# A nanobody against a clostridial methyltransferase

A histidine on a helical stretch of the target offered the nanobody an unusual partner: a ring that can donate or accept hydrogen bonds and, when protonated, carry a positive charge. The target was an S-adenosylmethionine-dependent methyltransferase from Clostridia, possibly a single domain of it. All structures and binding effects described here were computed, and none has been checked by experiment.

Target sequence: MEYTGERIIPKLMNPKNGLVIEHIARYAFANEFCKGRVLDIACGSGYGSEILLTDNDKITKLVGIDISTESIAYAKQHYSFPQTSYYTDNALNKDLHTIYGTFDTIISFETIEHFEGDEIFVQNLYNLLKPNGTLIISTPFGRGKDHPCSCPFHVFQYTEEEFLEVLKPFQQIAMYHQIDSTIELPKEDQKYYLMVAVCKK

Starting nanobody: QVQLVESGGALVQPGGSLRLSCAASGFTVSDDGMRWYRQAPGKEREWVAGMAADPSDISYEDSVKGRFTISRDDARNTVYLQMNSLKPEDTAVYYCNVPLDDDYWGQGTQVTVSS

The predicted pose of the binder on its target:
Amino acid sequence: MEYTGERIIPKLMNPKNGLVIEHIARYAFANEFCKGRVLDIACGSGYGSEILLTDNDKITKLVGIDISTESIAYAKQHYSFPQTSYYTDNALNKDLHTIYGTFDTIISFETIEHFEGDEIFVQNLYNLLKPNGTLIISTPFGRGKDHPCSCPFHVFQYTEEEFLEVLKPFQQIAMYHQIDSTIELPKEDQKYYLMVAVCKK
Amino acid sequence: QVQLVESGGALVQPGGSLRLSCAASGFTVSDDGMRWYRQAPGKEREWVAGMAADPSDISYEDSVKGRFTISRDDARNTVYLQMNSLKPEDTAVYYCNVPLDDDYWGQGTQVTVSS
Repeated sequence: MEYTGERIIPKLMNPKNGLVIEHIARYAFANEFCKGRVLDIACGSGYGSEILLTDNDKITKLVGIDISTESIAYAKQHYSFPQTSYYTDNALNKDLHTIYGTFDTIISFETIEHFEGDEIFVQNLYNLLKPNGTLIISTPFGRGKDHPCSCPFHVFQYTEEEFLEVLKPFQQIAMYHQIDSTIELPKEDQKYYLMVAVCKK
Repeated sequence: QVQLVESGGALVQPGGSLRLSCAASGFTVSDDGMRWYRQAPGKEREWVAGMAADPSDISYEDSVKGRFTISRDDARNTVYLQMNSLKPEDTAVYYCNVPLDDDYWGQGTQVTVSS
């Protein structure tokens, strides 16, 4: 996995920064679904752990995985809680479920668009979920796989149809859209910048 | 209550073999599987081998593939790690782990590979 400029460190950033606002809002939204054993895959600096654990006593264990050893070191130093464990690993590693077990809830934010192997990634997430587990996954809107992506770290950006298609292993998919701090079911006359899918195994 | 007890650690010469055992109580190993980890002095704990609930779903860390074999005895609720062709870099405390609602760890068993 390549480094992207999308990793944030909220303690070092302006709280009114639009990226910070968007990232915090996604974790707050996902927390409504989090219970039991939770995985934050591509967790970055680990700031999501604080958001999730502050107001949710249903989380018994929170595992953060990121390919960046620097990010994981930061997470261990600044976001260690009794429920947290952090590991450096590759989201495309097919063995993740035999290493880390399975989870009641998985969070995957702003990650899938970085892989040519997006079907492998989705299959890994499927294998990491317990039966009846929930995946909360986000990606930006784009023109689709047939259009050049201007972001140097994104392989491509999905249309909604393409995002739904790659998520097809899941039995139920509820599609939400995000603008700034608002994550909601799509409204016809509202422009949104990100998709947030809630998927059931 | 979940309890994991590792045993079988010893001092052994390079090229030797050991069999580690992890006896479990408070859960059934065939329902959730089991993982082996190790921790060398001054290093972080690292995954070594894992078996999921499906016993055909087995994975090994690259440096132990072909030398280590994970297996289980469901009647005894016990998981094993057969370690062959041992090297000095295999020296560590070996732990078994099950990730249920919380992470459960044993107390570990010391393996030392030294001439």

Residues are numbered sequentially along each chain, not by an antibody scheme. Each variant was made from, and compared with, the best design at that point, called the template.

At the start, binder R35 in CDR1, D57 and S59 in CDR2, and framework residues Y37 and W47 met the target's helical residues D95, H97, T98 and I99. CDR3 reached toward target R37, T60 and K61.

## CDR3 and the target's basic residues

The first substitution, D102V, replaced a CDR3 aspartate that only grazed target T60 and K61. Predicted binding was improved, and the variant became the template. The valine lightly touched T60, while hydrogen bonds were lost from binder R35 to the target T98 backbone, binder Y37 to the target I99 backbone, and binder S59 to target D95. These contacts do not explain the gain. Removing one charge from a run of aspartates may have eased repulsion within the loop.

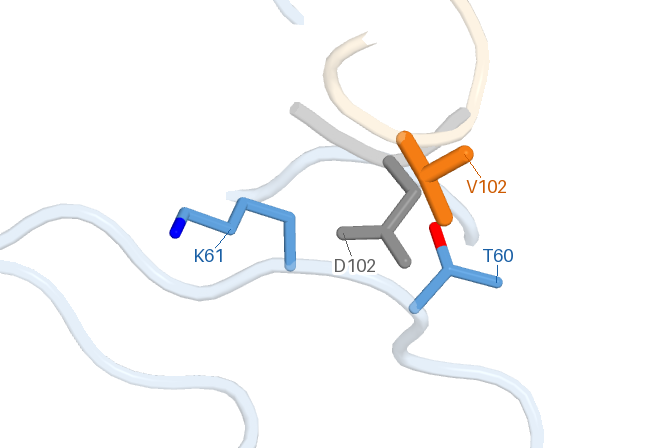
D102V near target T60 and K61, with the old side chain in gray, the new one in orange and target residues in blue. The close-ups each come from a single predicted structure, whose polar contacts are dashed; the text goes by what most predictions agree on, which may be fewer bonds.

P99G removed a CDR3 proline that rested against target R37. This greatly improved predicted binding, and the variant, now D102V+P99G, became the template. The glycine just brushed target I99, Y100 and G101. Binder R35 gained packing on target T98, and binder Y37 and W47 formed hydrogen bonds to the target backbone at I99 and T98, respectively. Binder D101 lost its backbone hydrogen bond to target T60, and binder D103 its salt bridge to target R37. Glycine's small size and backbone freedom probably let the nanobody settle more closely onto the helical stretch.

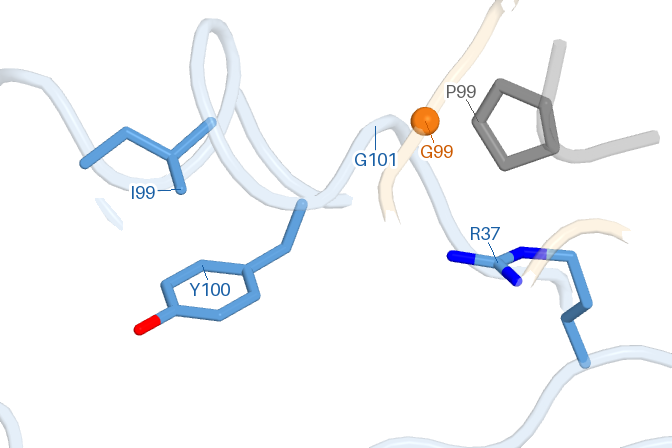
P99G with target R37, I99, Y100 and G101.

G99D put an aspartate in place of that glycine, with its light contacts to target I99, Y100 and G101. Predicted binding was sharply reduced. The pose shifted, and the aspartate formed salt bridges with target R37 and K130 and hydrogen bonds with target T102. Binder D103 also regained its salt bridge to target R37. However, binder R35 and Y37 lost their hydrogen bonds to the backbone of target H97 and I99, and binder D57 no longer packed on H97. The new charge pairs apparently could not make up for displacement from the helix.

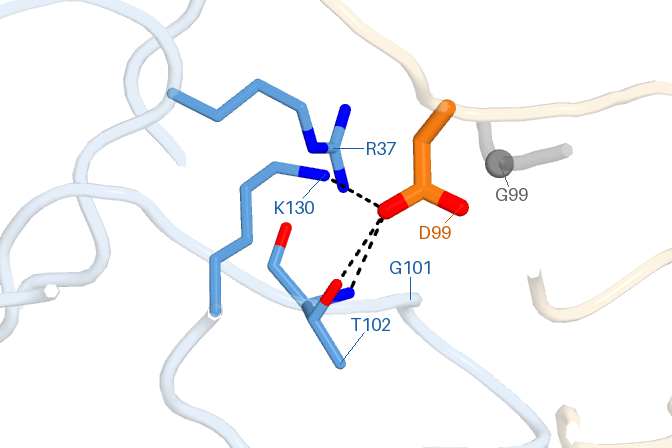
G99D with target R37, G101, T102 and K130, the old binder laid onto the new pose.

## CDR2 and CDR1 at target H97 and T98

Binder D57 in CDR2 lay against target H97 and hydrogen-bonded to it, and D57N turned it into an amide. The result was a large reduction in predicted binding. No reliable pose emerged, so the new contacts could not be read. Asparagine has nearly the same shape as aspartate, which suggests that the histidine favored the negative charge.

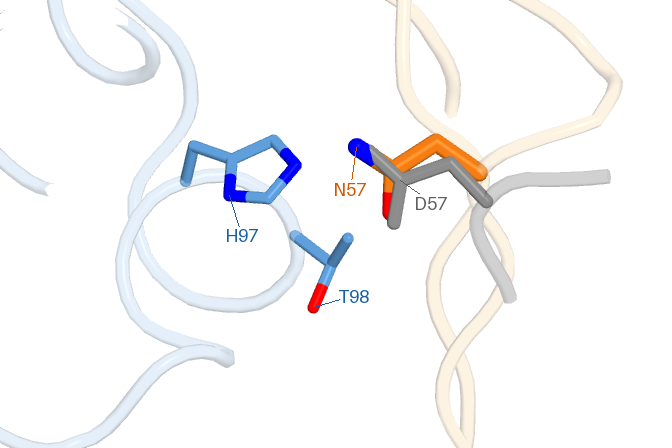
D57N beside target H97 and T98.

R35S shortened the CDR1 arginine, which hydrogen-bonded to the backbone of target H97 and T98 and packed on target T98 and G101. Predicted binding was reduced. Serine kept only the bond to the T98 backbone, and binder S59 lost its packing on that residue, although binder W47 gained packing on target D95. Binder D101 exchanged hydrogen bonds with target S85 and Y87 for a salt bridge to target R37 and contact with target V63. Arginine's reach and multiple donor groups likely suited the exposed backbone here, and may also have helped position CDR3.

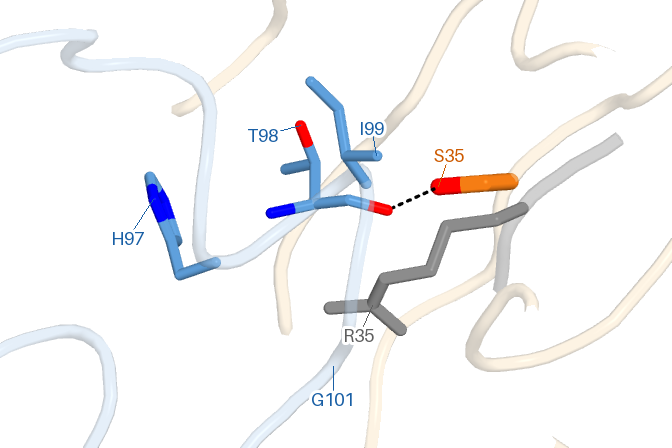
R35S with target H97, T98, I99 and G101.

## The target's tyrosines and the helical face

L100Y enlarged a CDR3 leucine that nestled against target Y87 and Y100. Predicted binding was strongly reduced, and the variant had no dependable pose. Aromatic rings often pair well, but the space beside these tyrosines may have fitted the shape of leucine too closely to accept a longer, rigid side chain.

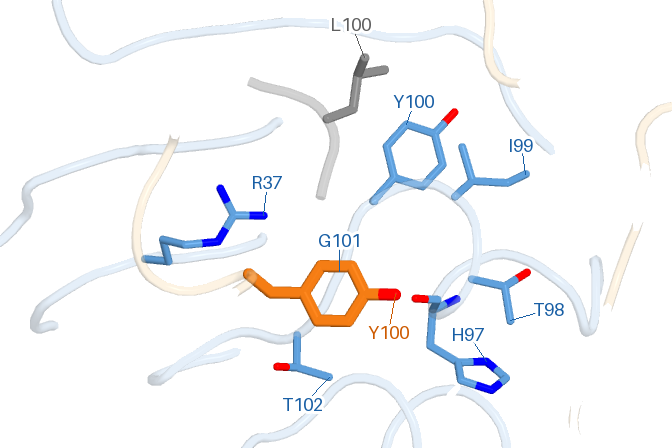
L100Y laid onto the template's pose, with target R37 and H97 through T102.

At the start of CDR2, binder G50 made only glancing contact with target T98, and G50H introduced a ring there. This, too, greatly reduced predicted binding. The complex could not be modeled with confidence. A plausible reason is that the absence of a side chain had left room for the target helix to approach.

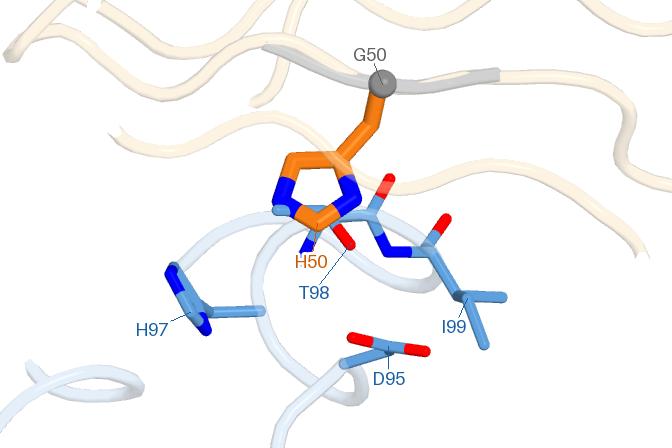
G50H laid onto the template's pose, with target D95, H97, T98 and I99.

S59N altered a CDR2 serine that both hydrogen-bonded to and packed against target D95 and T98. A steep reduction in predicted binding followed, with no trustworthy pose. Asparagine can also form hydrogen bonds, but its amide is larger and reaches farther than a serine hydroxyl, so it probably could not serve the same partners in the available space.

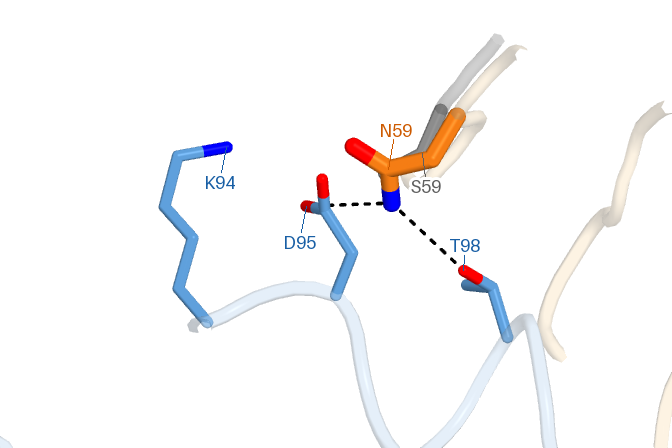
S59N near target K94, D95 and T98.

L100I replaced the leucine against target Y87 and Y100 with its isomer. Predicted binding was reduced by a wide margin. Isoleucine packed on the same tyrosines, so the contacts offer no explanation. Its branch lies next to the backbone and may have altered the fit or the loop's conformation. Together with the tyrosine result, this suggests that shape mattered beyond hydrophobicity alone.

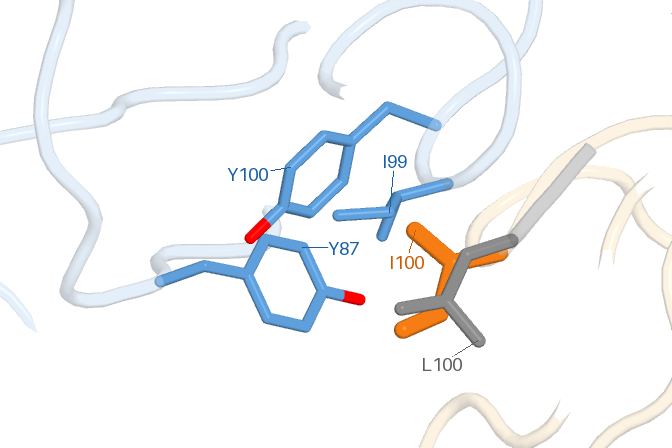
L100I with target Y87, I99 and Y100.

## CDR2, CDR1 and CDR3 along the helix

D57S exchanged the aspartate that bonded to and packed on target H97 for a small, neutral residue. Predicted binding was greatly reduced. Serine still hydrogen-bonded to the histidine but did not pack against it, and binder D101 picked up contact with target V63. A hydrogen bond alone thus seemed insufficient. Both serine and asparagine lacked the carboxylate, consistent with a preference for charge, although the histidine's protonation state was unknown.

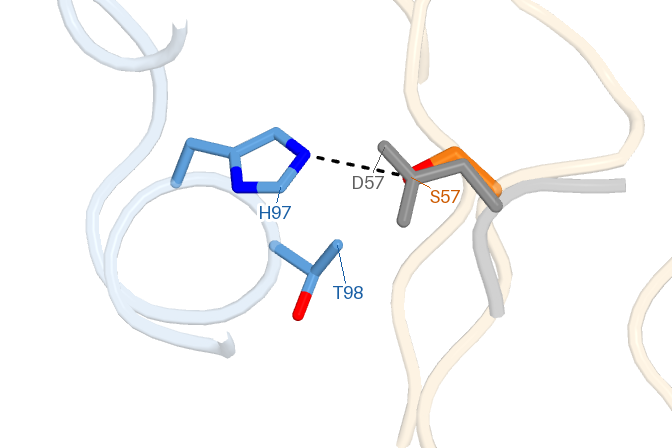
D57S beside target H97 and T98.

G50I placed a branched hydrophobic residue where glycine skimmed target T98. The variant showed much reduced predicted binding and yielded no credible pose. Isoleucine differs chemically from histidine but likewise adds bulk, making crowding against the helix the simplest interpretation.

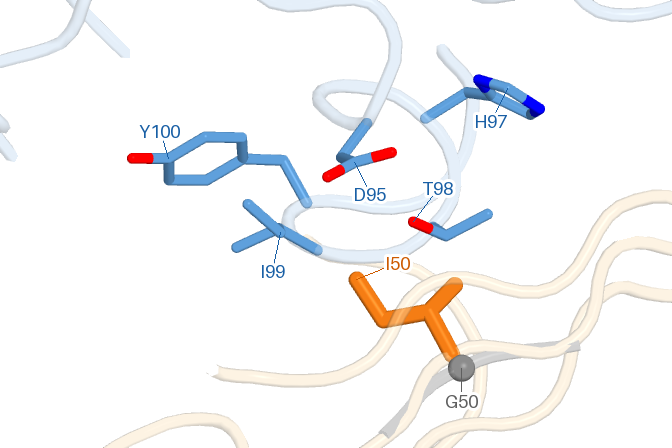
G50I laid onto the template's pose, with target D95, H97, T98, I99 and Y100.

R35V substituted valine for the arginine that bonded to the backbone of target H97 and T98 and lay against target T98 and G101. Predicted binding was severely reduced. Valine packed on T98 but made no hydrogen bond. As with serine, binder D101 lost its bonds to target S85 and Y87 and engaged target R37 and V63. The greater loss with valine fits a need for hydrogen-bond donors, which serine had partly met.

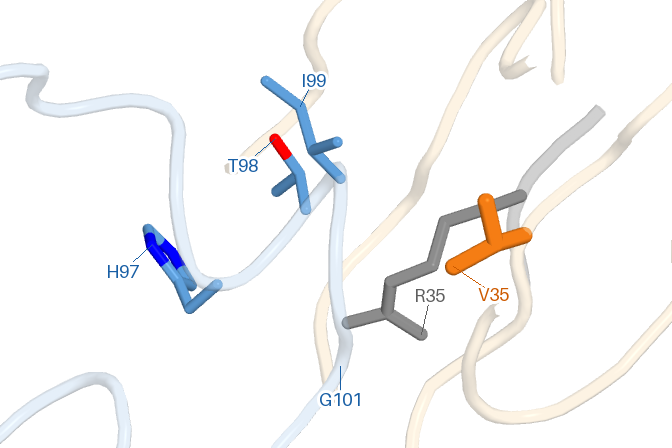
R35V with target H97, T98, I99 and G101.

G99S added a small polar side chain to the CDR3 glycine that skirted target I99, Y100 and G101. Predicted binding was again much reduced. The pose moved, with the serine packing on target R37 and its backbone bonding to target K130. Binder R35 lost its bond to the target H97 backbone and its packing on target T98, and binder Y37 lost its bond to the target I99 backbone. Proline, aspartate and serine all contacted target R37 and all fared worse than glycine, suggesting that a side chain here hindered seating on the helix.

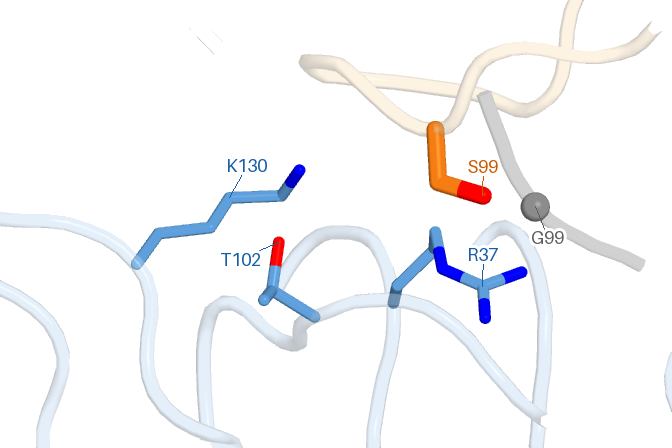
G99S with target R37, T102 and K130, the old binder laid onto the new pose.

G50N introduced an amide at the glycine lying just within reach of target T98. The reduction in predicted binding was large, and the pose could not be established. With aromatic, aliphatic and polar replacements behaving alike, lack of room was the likeliest common cause.

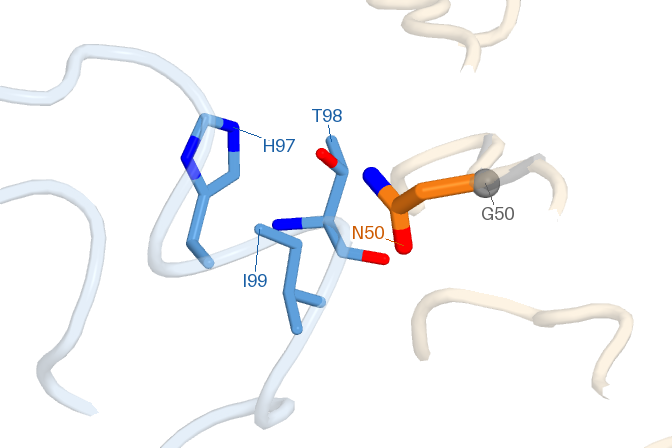
G50N laid onto the template's pose, with target H97, T98 and I99.

A52S added a hydroxyl to a CDR2 alanine in marginal contact with target H97 and T98. Predicted binding was essentially unchanged, and the template was kept. Serine touched the same residues just as lightly, so the hydroxyl apparently found no useful partner. Binder D57 lost its packing on H97 at no evident cost, hinting that its charge and hydrogen bond mattered more.

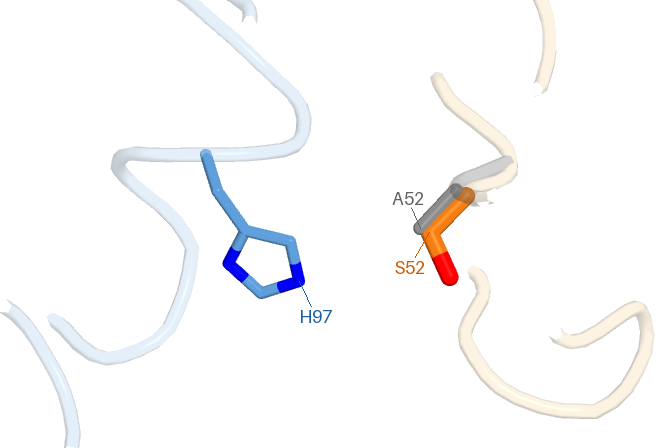
A52S near target H97.

## The resulting complex

The best design overall was D102V+P99G. Its predicted binding was greatly improved over the starting nanobody, and its interface was modeled with moderate confidence.

Final nanobody: QVQLVESGGALVQPGGSLRLSCAASGFTVSDDGMRWYRQAPGKEREWVAGMAADPSDISYEDSVKGRFTISRDDARNTVYLQMNSLKPEDTAVYYCNVGLDVDYWGQGTQVTVSS

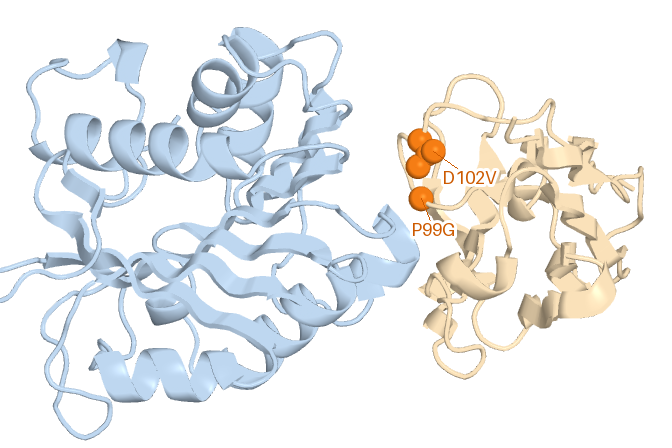
The whole final complex, with the target in pale blue, the binder in pale orange and the side chains that differ from the start as orange spheres.

## What this target wants from a binder

The predictions favored a close fit to the helical stretch from target D95 to Y100. On the binder, that meant a long hydrogen-bond donor, R35, for the backbone of target H97 and T98, a carboxylate, D57, for the H97 side chain, and a small hydroxyl, S59, for target D95 and T98. Binder Y37 and W47 supplied further bonds to the target backbone, though neither was varied.

In CDR3, leucine was preferred at binder position 100, against target Y87 and Y100, and valine was preferred to aspartate at position 102. Binder D101 bonded to target S85 and Y87, and binder D103 paired with target K61, but their importance was not tested directly.

The models favored glycine at binder positions 50 and 99 and tolerated alanine or serine at 52. They argued against adding side chains at those glycines, shortening binder R35, neutralizing binder D57, enlarging binder S59 or reshaping binder L100. New salt bridges to target R37 or K130 did not compensate, in these predictions, for losing hydrogen bonds to the helix backbone.